Q: A histidine, the hallmark of HPt domains, sits in the largely helical site on our target, an HPt domain-containing protein from Pseudoalteromonas. The binder is a nanobody, numbered sequentially rather than by an antibody scheme.

Target: MIDKKVFAQLSYDVGEELALQLLSVYVTESREQIKELAISDSLDAIQYLAHILKSNSSSFGACLLAQKCELIEMTAKHHDIKLCELTPLIEKATTLAEQAFSDAIKLIVSKQANHS

Starting binder: QVQLVESGGGLVQAGDSLRLSCAASGRTSGLKAAGWFRQALGKEREFVAVISLSDGSTYYTDSVKGRFTISRDNAKNTVYLQMNSLKPEDTAVYYCARSGQLLGIVMGNIDLIDYWGQGTQVTVSS

In silico complex, binder last:
Amino acid sequence: MIDKKVFAQLSYDVGEELALQLLSVYVTESREQIKELAISDSLDAIQYLAHILKSNSSSFGACLLAQKCELIEMTAKHHDIKLCELTPLIEKATTLAEQAFSDAIKLIVSKQANHS
Amino acid sequence: QVQLVESGGGLVQAGDSLRLSCAASGRTSGLKAAGWFRQALGKEREFVAVISLSDGSTYYTDSVKGRFTISRDNAKNTVYLQMNSLKPEDTAVYYCARSGQLLGIVMGNIDLIDYWGQGTQVTVSS
Repeated sequence: MIDKKVFAQLSYDVGEELALQLLSVYVTESREQIKELAISDSLDAIQYLAHILKSNSSSFGACLLAQKCELIEMTAKHHDIKLCELTPLIEKATTLAEQAFSDAIKLIVSKQANHS
Repeated sequence: QVQLVESGGGLVQAGDSLRLSCAASGRTSGLKAAGWFRQALGKEREFVAVISLSDGSTYYTDSVKGRFTISRDNAKNTVYLQMNSLKPEDTAVYYCARSGQLLGIVMGNIDLIDYWGQGTQVTVSS
């Protein structure tokens, strides 16, 4: 879910039109990053993708996804972690991501309909 | 490695135009976005404009909308910033940037920007 207070602050900071455009870009790029995260067999790649997803998700108010990605990033940094230990975290992140993307799309469509 | 070189800065009067260029050399495959930032004296570096190198979509900060235009020439591996109706408030060092992440440029997230240019000074006198 998108935290509406976080998104409202972004809209105030950069303007609503740009914020909605950026939210659309966030959905597109993060969907590809979640797919890449789910098939990754490299701890370095998982750390990198989780870091990106955490940072961008925080900026757009996808706070549950950001929290899960922070946990994935931190867990993947342990020297003795195995990839299979990350699987349930990545599966949860995928679920949270699709919930956030669905809410983001509804928000974009709602605002575009009000402007036309 | 990618190297970005800005050019086209200078001293102009309010109302004038300038065109900045950012030529990229090296292997730029996978860098989906190119953009411009600026940093005025005593201020933080701020986002100005970005272009998606995959589909040509452009995004601008509000203060330059309608006055600045970002464009690209893929054959020259060069990105431009056309700056019209310049104001003293536009005075800054302008930096070009390339990233594999369009949001990295727009949100000003230094961790997500892969390459920076060295900067070119733009000074607009009243």

Where do we stand?

A: Every structure and change in binding here is computed, not measured. The starting binder, our first incumbent, has no reliable pose. Each trial edits the incumbent and is compared with it.

Q: Is N109G, in the binder's CDR3, predicted to bind better or worse?

A: Neither, about the same. Removing the side chain leaves the placement just as uncertain, so the edit is dropped.

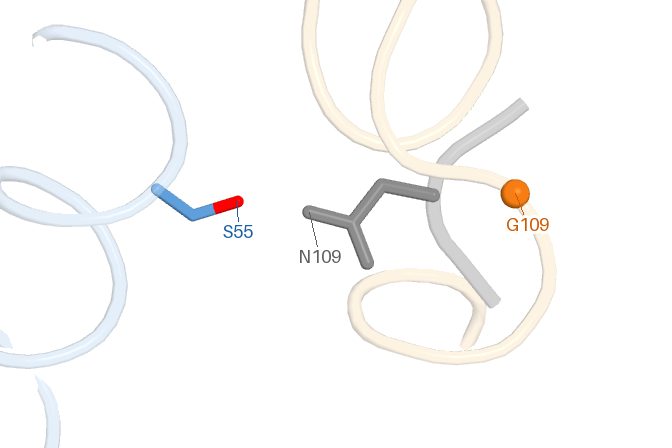
N109G near target S55, with the old side chain gray, the new one orange and target residues blue. These views use one predicted model apiece and draw its polar contacts as dashes; the text counts only contacts that most of the models share.

Q: Is L103F, also in CDR3, an upgrade?

A: No, a predicted downgrade. An aromatic ring replaces the branched leucine, but neither version docks convincingly enough to show why it fares worse.

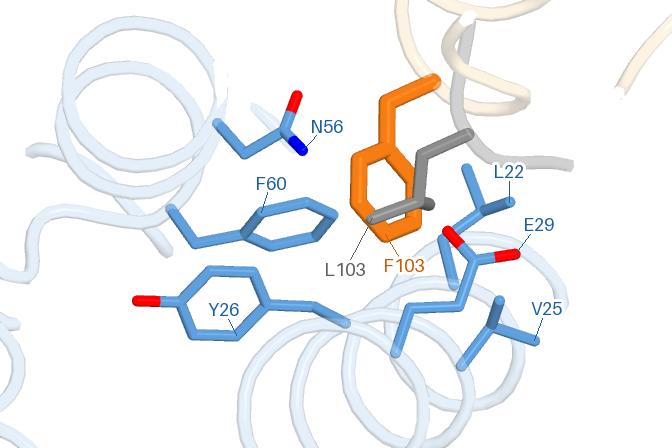
L103F with target L22, V25, Y26, E29, N56 and F60.

Q: Does Y59L in CDR2, with L102D and M107I in CDR3, leave predicted affinity intact?

A: No, it drops. The set removes a ring, adds a charge and swaps methionine for a stiffer residue. With no trustworthy pose, the cause stays open.

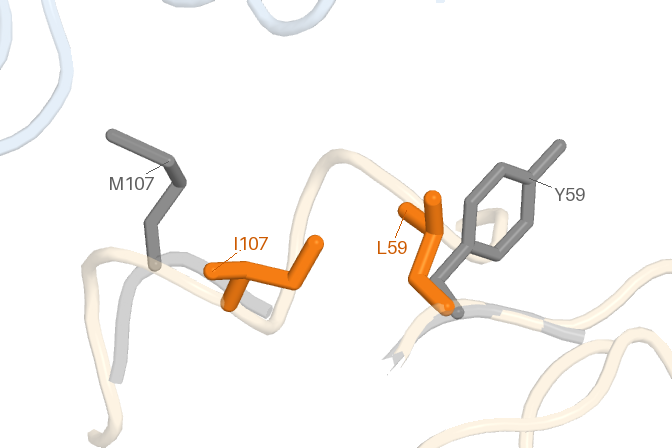
Y59L and M107I, with the old binder laid onto the new pose and no target residue close enough to draw.

Q: Would Q101R with L102F, both in CDR3, hurt the binder's grip?

A: Yes, they are expected to weaken it. They add positive charge and bulk, but the binder still lacks a dependable position, so no contact explains the loss.

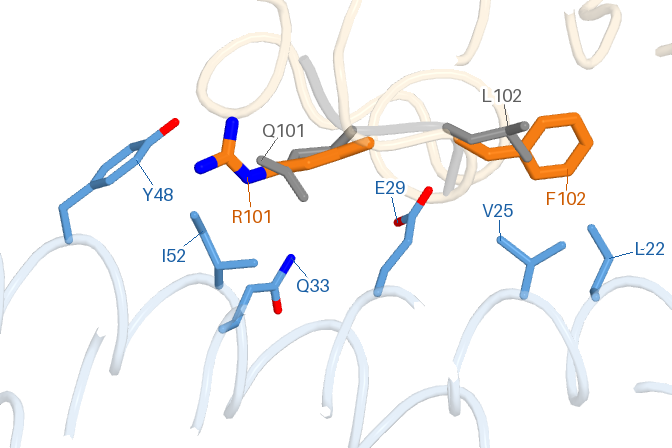
Q101R and L102F with target L22, V25, E29, Q33, Y48 and I52.

Q: Is Y59K an improvement?

A: No, a predicted step backward. The pose remains unresolved, though this lone edit suggests tyrosine suits the position better than a flexible, charged lysine.

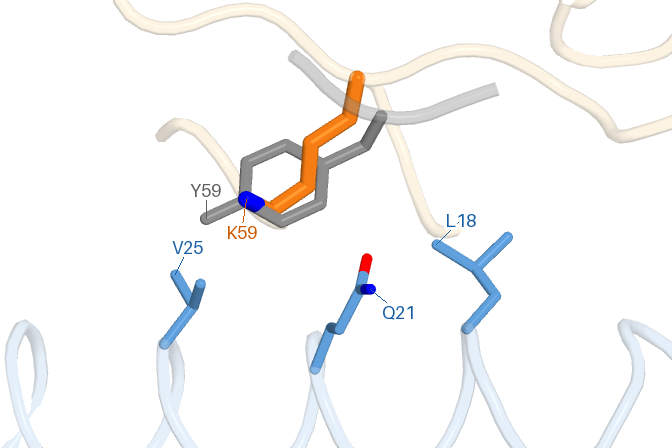
Y59K with target L18, Q21 and V25.

Q: Is L103T a help or a hindrance?

A: Neither, by prediction. A pose does emerge, with the threonine against target V25, Y26 and F60 and hydrogen-bonded to E29 and N56. That brings no clear gain, so the starting binder remains the incumbent.

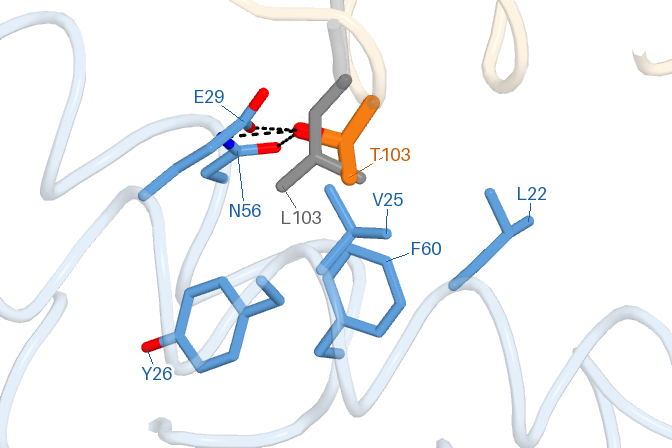
L103T with target L22, V25, Y26, E29, N56 and F60.

Q: Does V106A, in CDR3, bind better or worse in the model?

A: Far better, and it becomes the incumbent. Where the valine version had no settled pose, alanine rests against target L22. Its small methyl group probably lets the loop sit close to the helix.

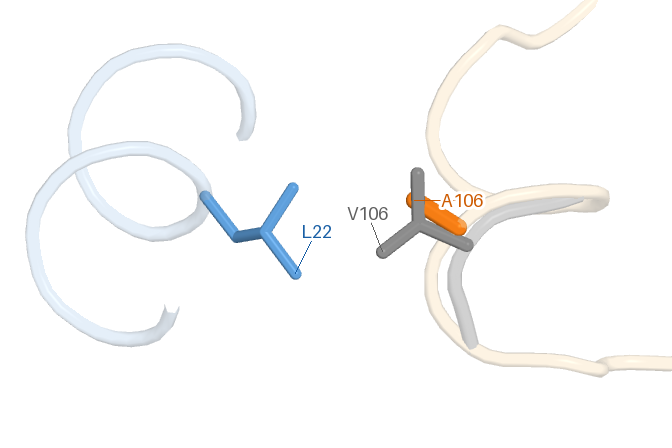
V106A with target L22.

Q: Is the combination of Y59T, L102Y and A106T an upgrade?

A: No, a large predicted downgrade. In the incumbent, Y59 lies on target Q21 and V25, L102 touches V25 and hydrogen-bonds through its backbone to E29, and A106 meets L22. The variant loses its defined pose. Threonine restores a valine-like branch at 106, a plausible but unisolated cause.

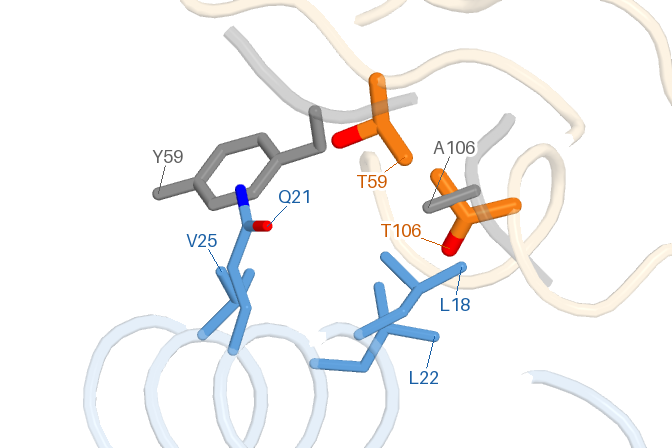
Y59T and A106T with target L18, Q21, L22 and V25.

Q: Do Y59P, L102F and the CDR3 edit L112F leave modelled affinity intact?

A: No, it falls sharply, and the docking becomes unreliable. Proline removes the ring lying on target Q21 and V25 and constrains the backbone, while phenylalanines replace the leucines touching target V25 and I52. Any of these could be responsible.

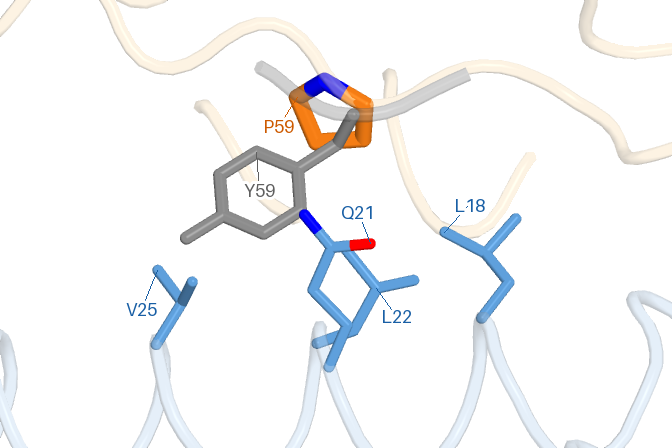
Y59P with target L18, Q21, L22 and V25.

Q: Would L102V hurt the grip?

A: No, it is predicted to improve it, and joins the incumbent. Valine keeps leucine's contact with target V25 and the backbone hydrogen bond to E29. Unchanged contacts don't explain the gain, though a shorter, branched side chain might steady the loop.

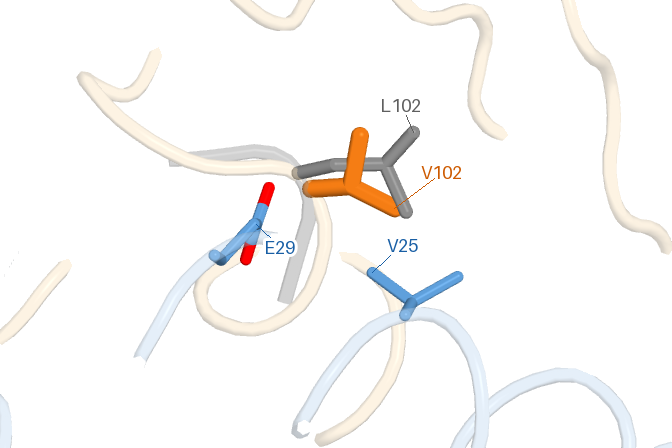
L102V with target V25 and E29.

Q: Is L103V an improvement over the incumbent?

A: No, it is predicted to be on par, so leucine stays. L103 nestles among target L22, V25, Y26, N56 and F60, with its backbone bonded to E29. Valine keeps all but L22. Elsewhere, binder D111 and D114 gain hydrogen bonds to target H51 and Y48, and binder L112 reaches target S55, perhaps offsetting that loss.

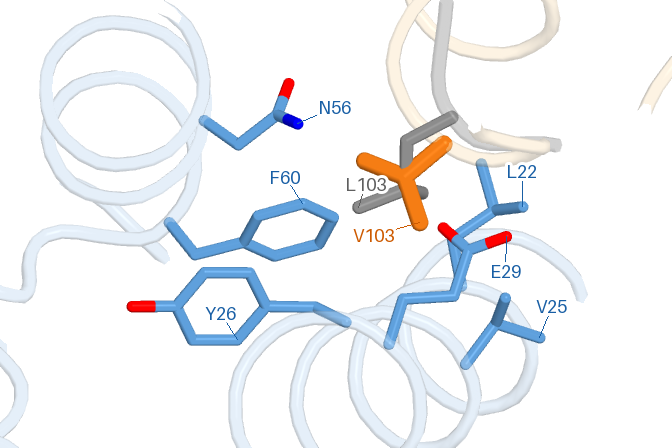
L103V with target L22, V25, Y26, E29, N56 and F60.

Q: What is the verdict on L103G?

A: A major hindrance in the prediction, leaving no credible pose. Glycine withdraws the side chain from that mostly hydrophobic pocket and loosens the backbone that bonds to target E29. The position apparently needs some filling.

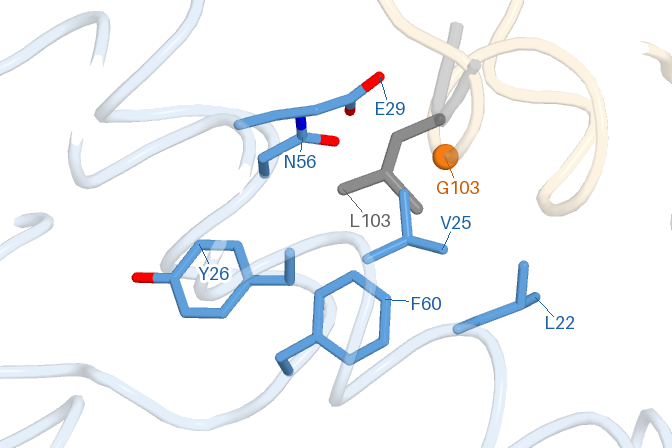
L103G with target L22, V25, Y26, E29, N56 and F60.

Q: With Q101Y, V102Y and L103I, is predicted binding better or worse?

A: Much worse. Positions 102 and 103 keep their contacts, while 101 trades its hydrogen bond to target Q33 for packing on E29 and Q33, still touching I52. Farther off, binder Y59 slides from target Q21 and V25 to L18, and framework K65 loses its salt bridge to target E17. The binder seems to shift, and new contacts with target S55 and Y48 evidently don't compensate. No single edit can be blamed.

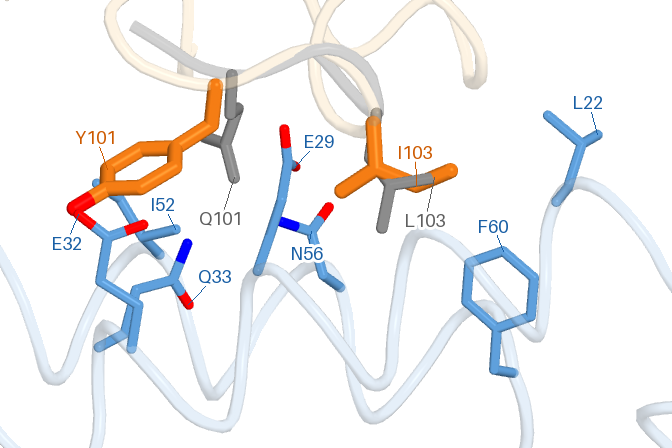
L103I and Q101Y with target L22, E29, Q33, I52, N56 and F60.

Q: Is Q101F with G104A, both in CDR3, an upgrade?

A: Yes, a predicted upgrade, and both carry forward. Phenylalanine gives up glutamine's hydrogen bond to target Q33 but spreads across E29, Q33, Y48 and I52. Position 104 makes no lasting contact either way, though alanine may stiffen the loop. Their contributions can't be separated.

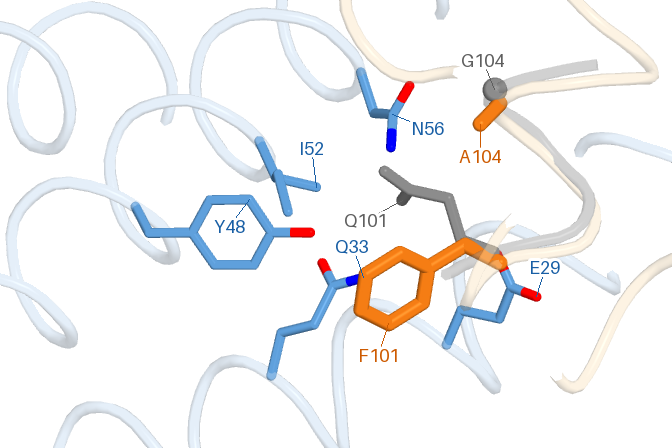
Q101F and G104A with target E29, Q33, Y48, I52 and N56.

Q: Do F101Y, L103Y and N109D leave computed affinity intact?

A: No, it drops steeply, and the pose becomes uncertain. The ring over target I52 gains a hydroxyl, the pocket leucine becomes tyrosine, and N109, which only grazes target S55 and N56, becomes charged. Crowding at 103 would fit the earlier phenylalanine result, but remains a guess.

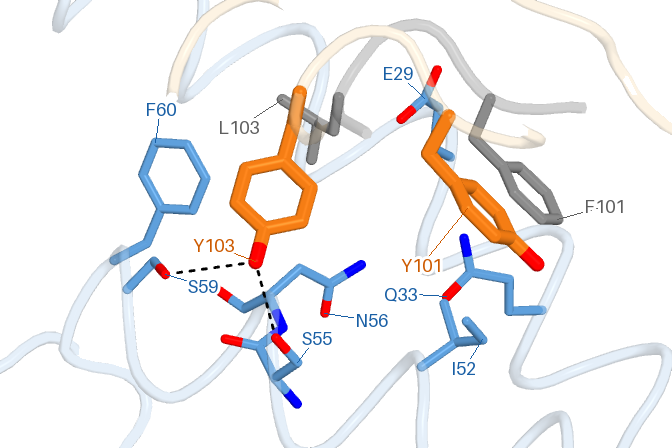
L103Y and F101Y with target E29, Q33, I52, S55, N56, S59 and F60.

Q: Would D55S in CDR2, with S99A and N109Y in CDR3, hurt the grip?

A: No, the model has it improving, and all three enter the incumbent. Where asparagine only brushed the surface, tyrosine lies on target S55 and N56 and hydrogen-bonds to N56, S59 and the S55 backbone. Binder L112 also picks up target H51, while F101 leaves Q33. Binder positions 55 and 99 have no persistent contact before or after, so Y109 is the likeliest contributor, though indirect effects remain possible.

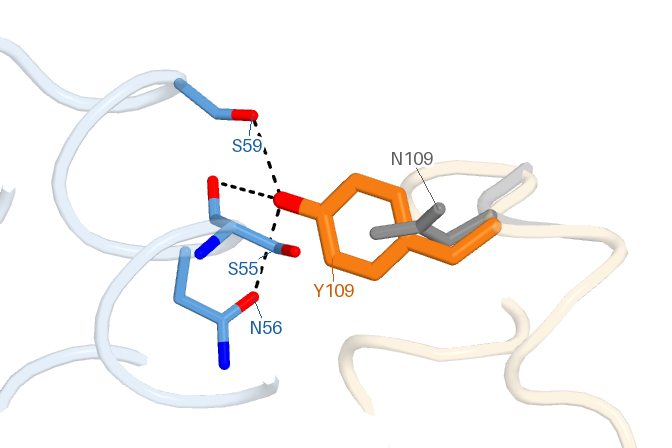
N109Y with target S55, N56 and S59.

Q: Is the set F101L, Y109F and L112F an improvement?

A: No, a long step backward in predicted binding. L101 still touches target E29 and I52, and F109 stays on S55 and N56 but, lacking the hydroxyl, loses its hydrogen bonds. F112 adds target Y48 and S55 to H51 and I52, yet binder D111 loses its bond to H51 and Y59 leaves target L22. The lost polar contacts may outweigh the extra packing, though the edits are confounded.

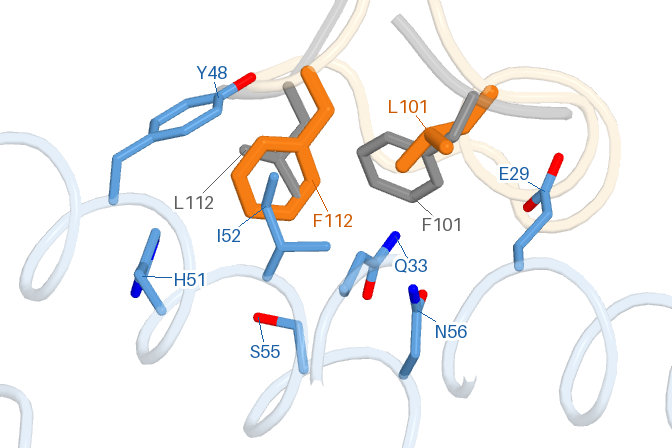
L112F and F101L with target E29, Y48, H51, I52, S55 and N56.

Q: Which design comes out best overall?

A: The one carrying D55S, S99A, Q101F, L102V, G104A, V106A and N109Y. It is predicted to bind far better than the start, with a confidently modelled interface.

Final binder: QVQLVESGGGLVQAGDSLRLSCAASGRTSGLKAAGWFRQALGKEREFVAVISLSSGSTYYTDSVKGRFTISRDNAKNTVYLQMNSLKPEDTAVYYCARAGFVLAIAMGYIDLIDYWGQGTQVTVSS

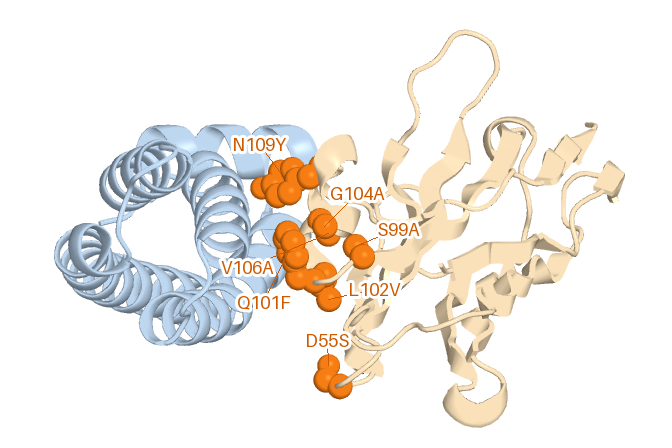
The final complex, with the target pale blue, the binder pale orange and side chains changed from the start as orange spheres.

Q: What does this target want from a binder?

A: The predictions favor a CDR3 with compact hydrophobic residues at its center: alanine at 106 against target L22, valine at 102 on V25, and leucine or valine at 103 beside Y26 and F60. The backbone at 102 and 103 bonds to target E29.

Around that core, the best model places F101 on target E29 and I52, M107 on L10 and F60, and L112 on H51 and I52. Polar partners complete it: Y109 for target S55, N56 and S59, D111 for H51, and K65 for E17. From CDR2, Y59 covers target Q21, L22 and V25.

Single edits argue against valine at 106, glycine or phenylalanine at 103, and lysine at 59. Aromatics at 102 or 112 and removal of the Y109 hydroxyl appear only in losing combinations, so the predictions discourage them less firmly.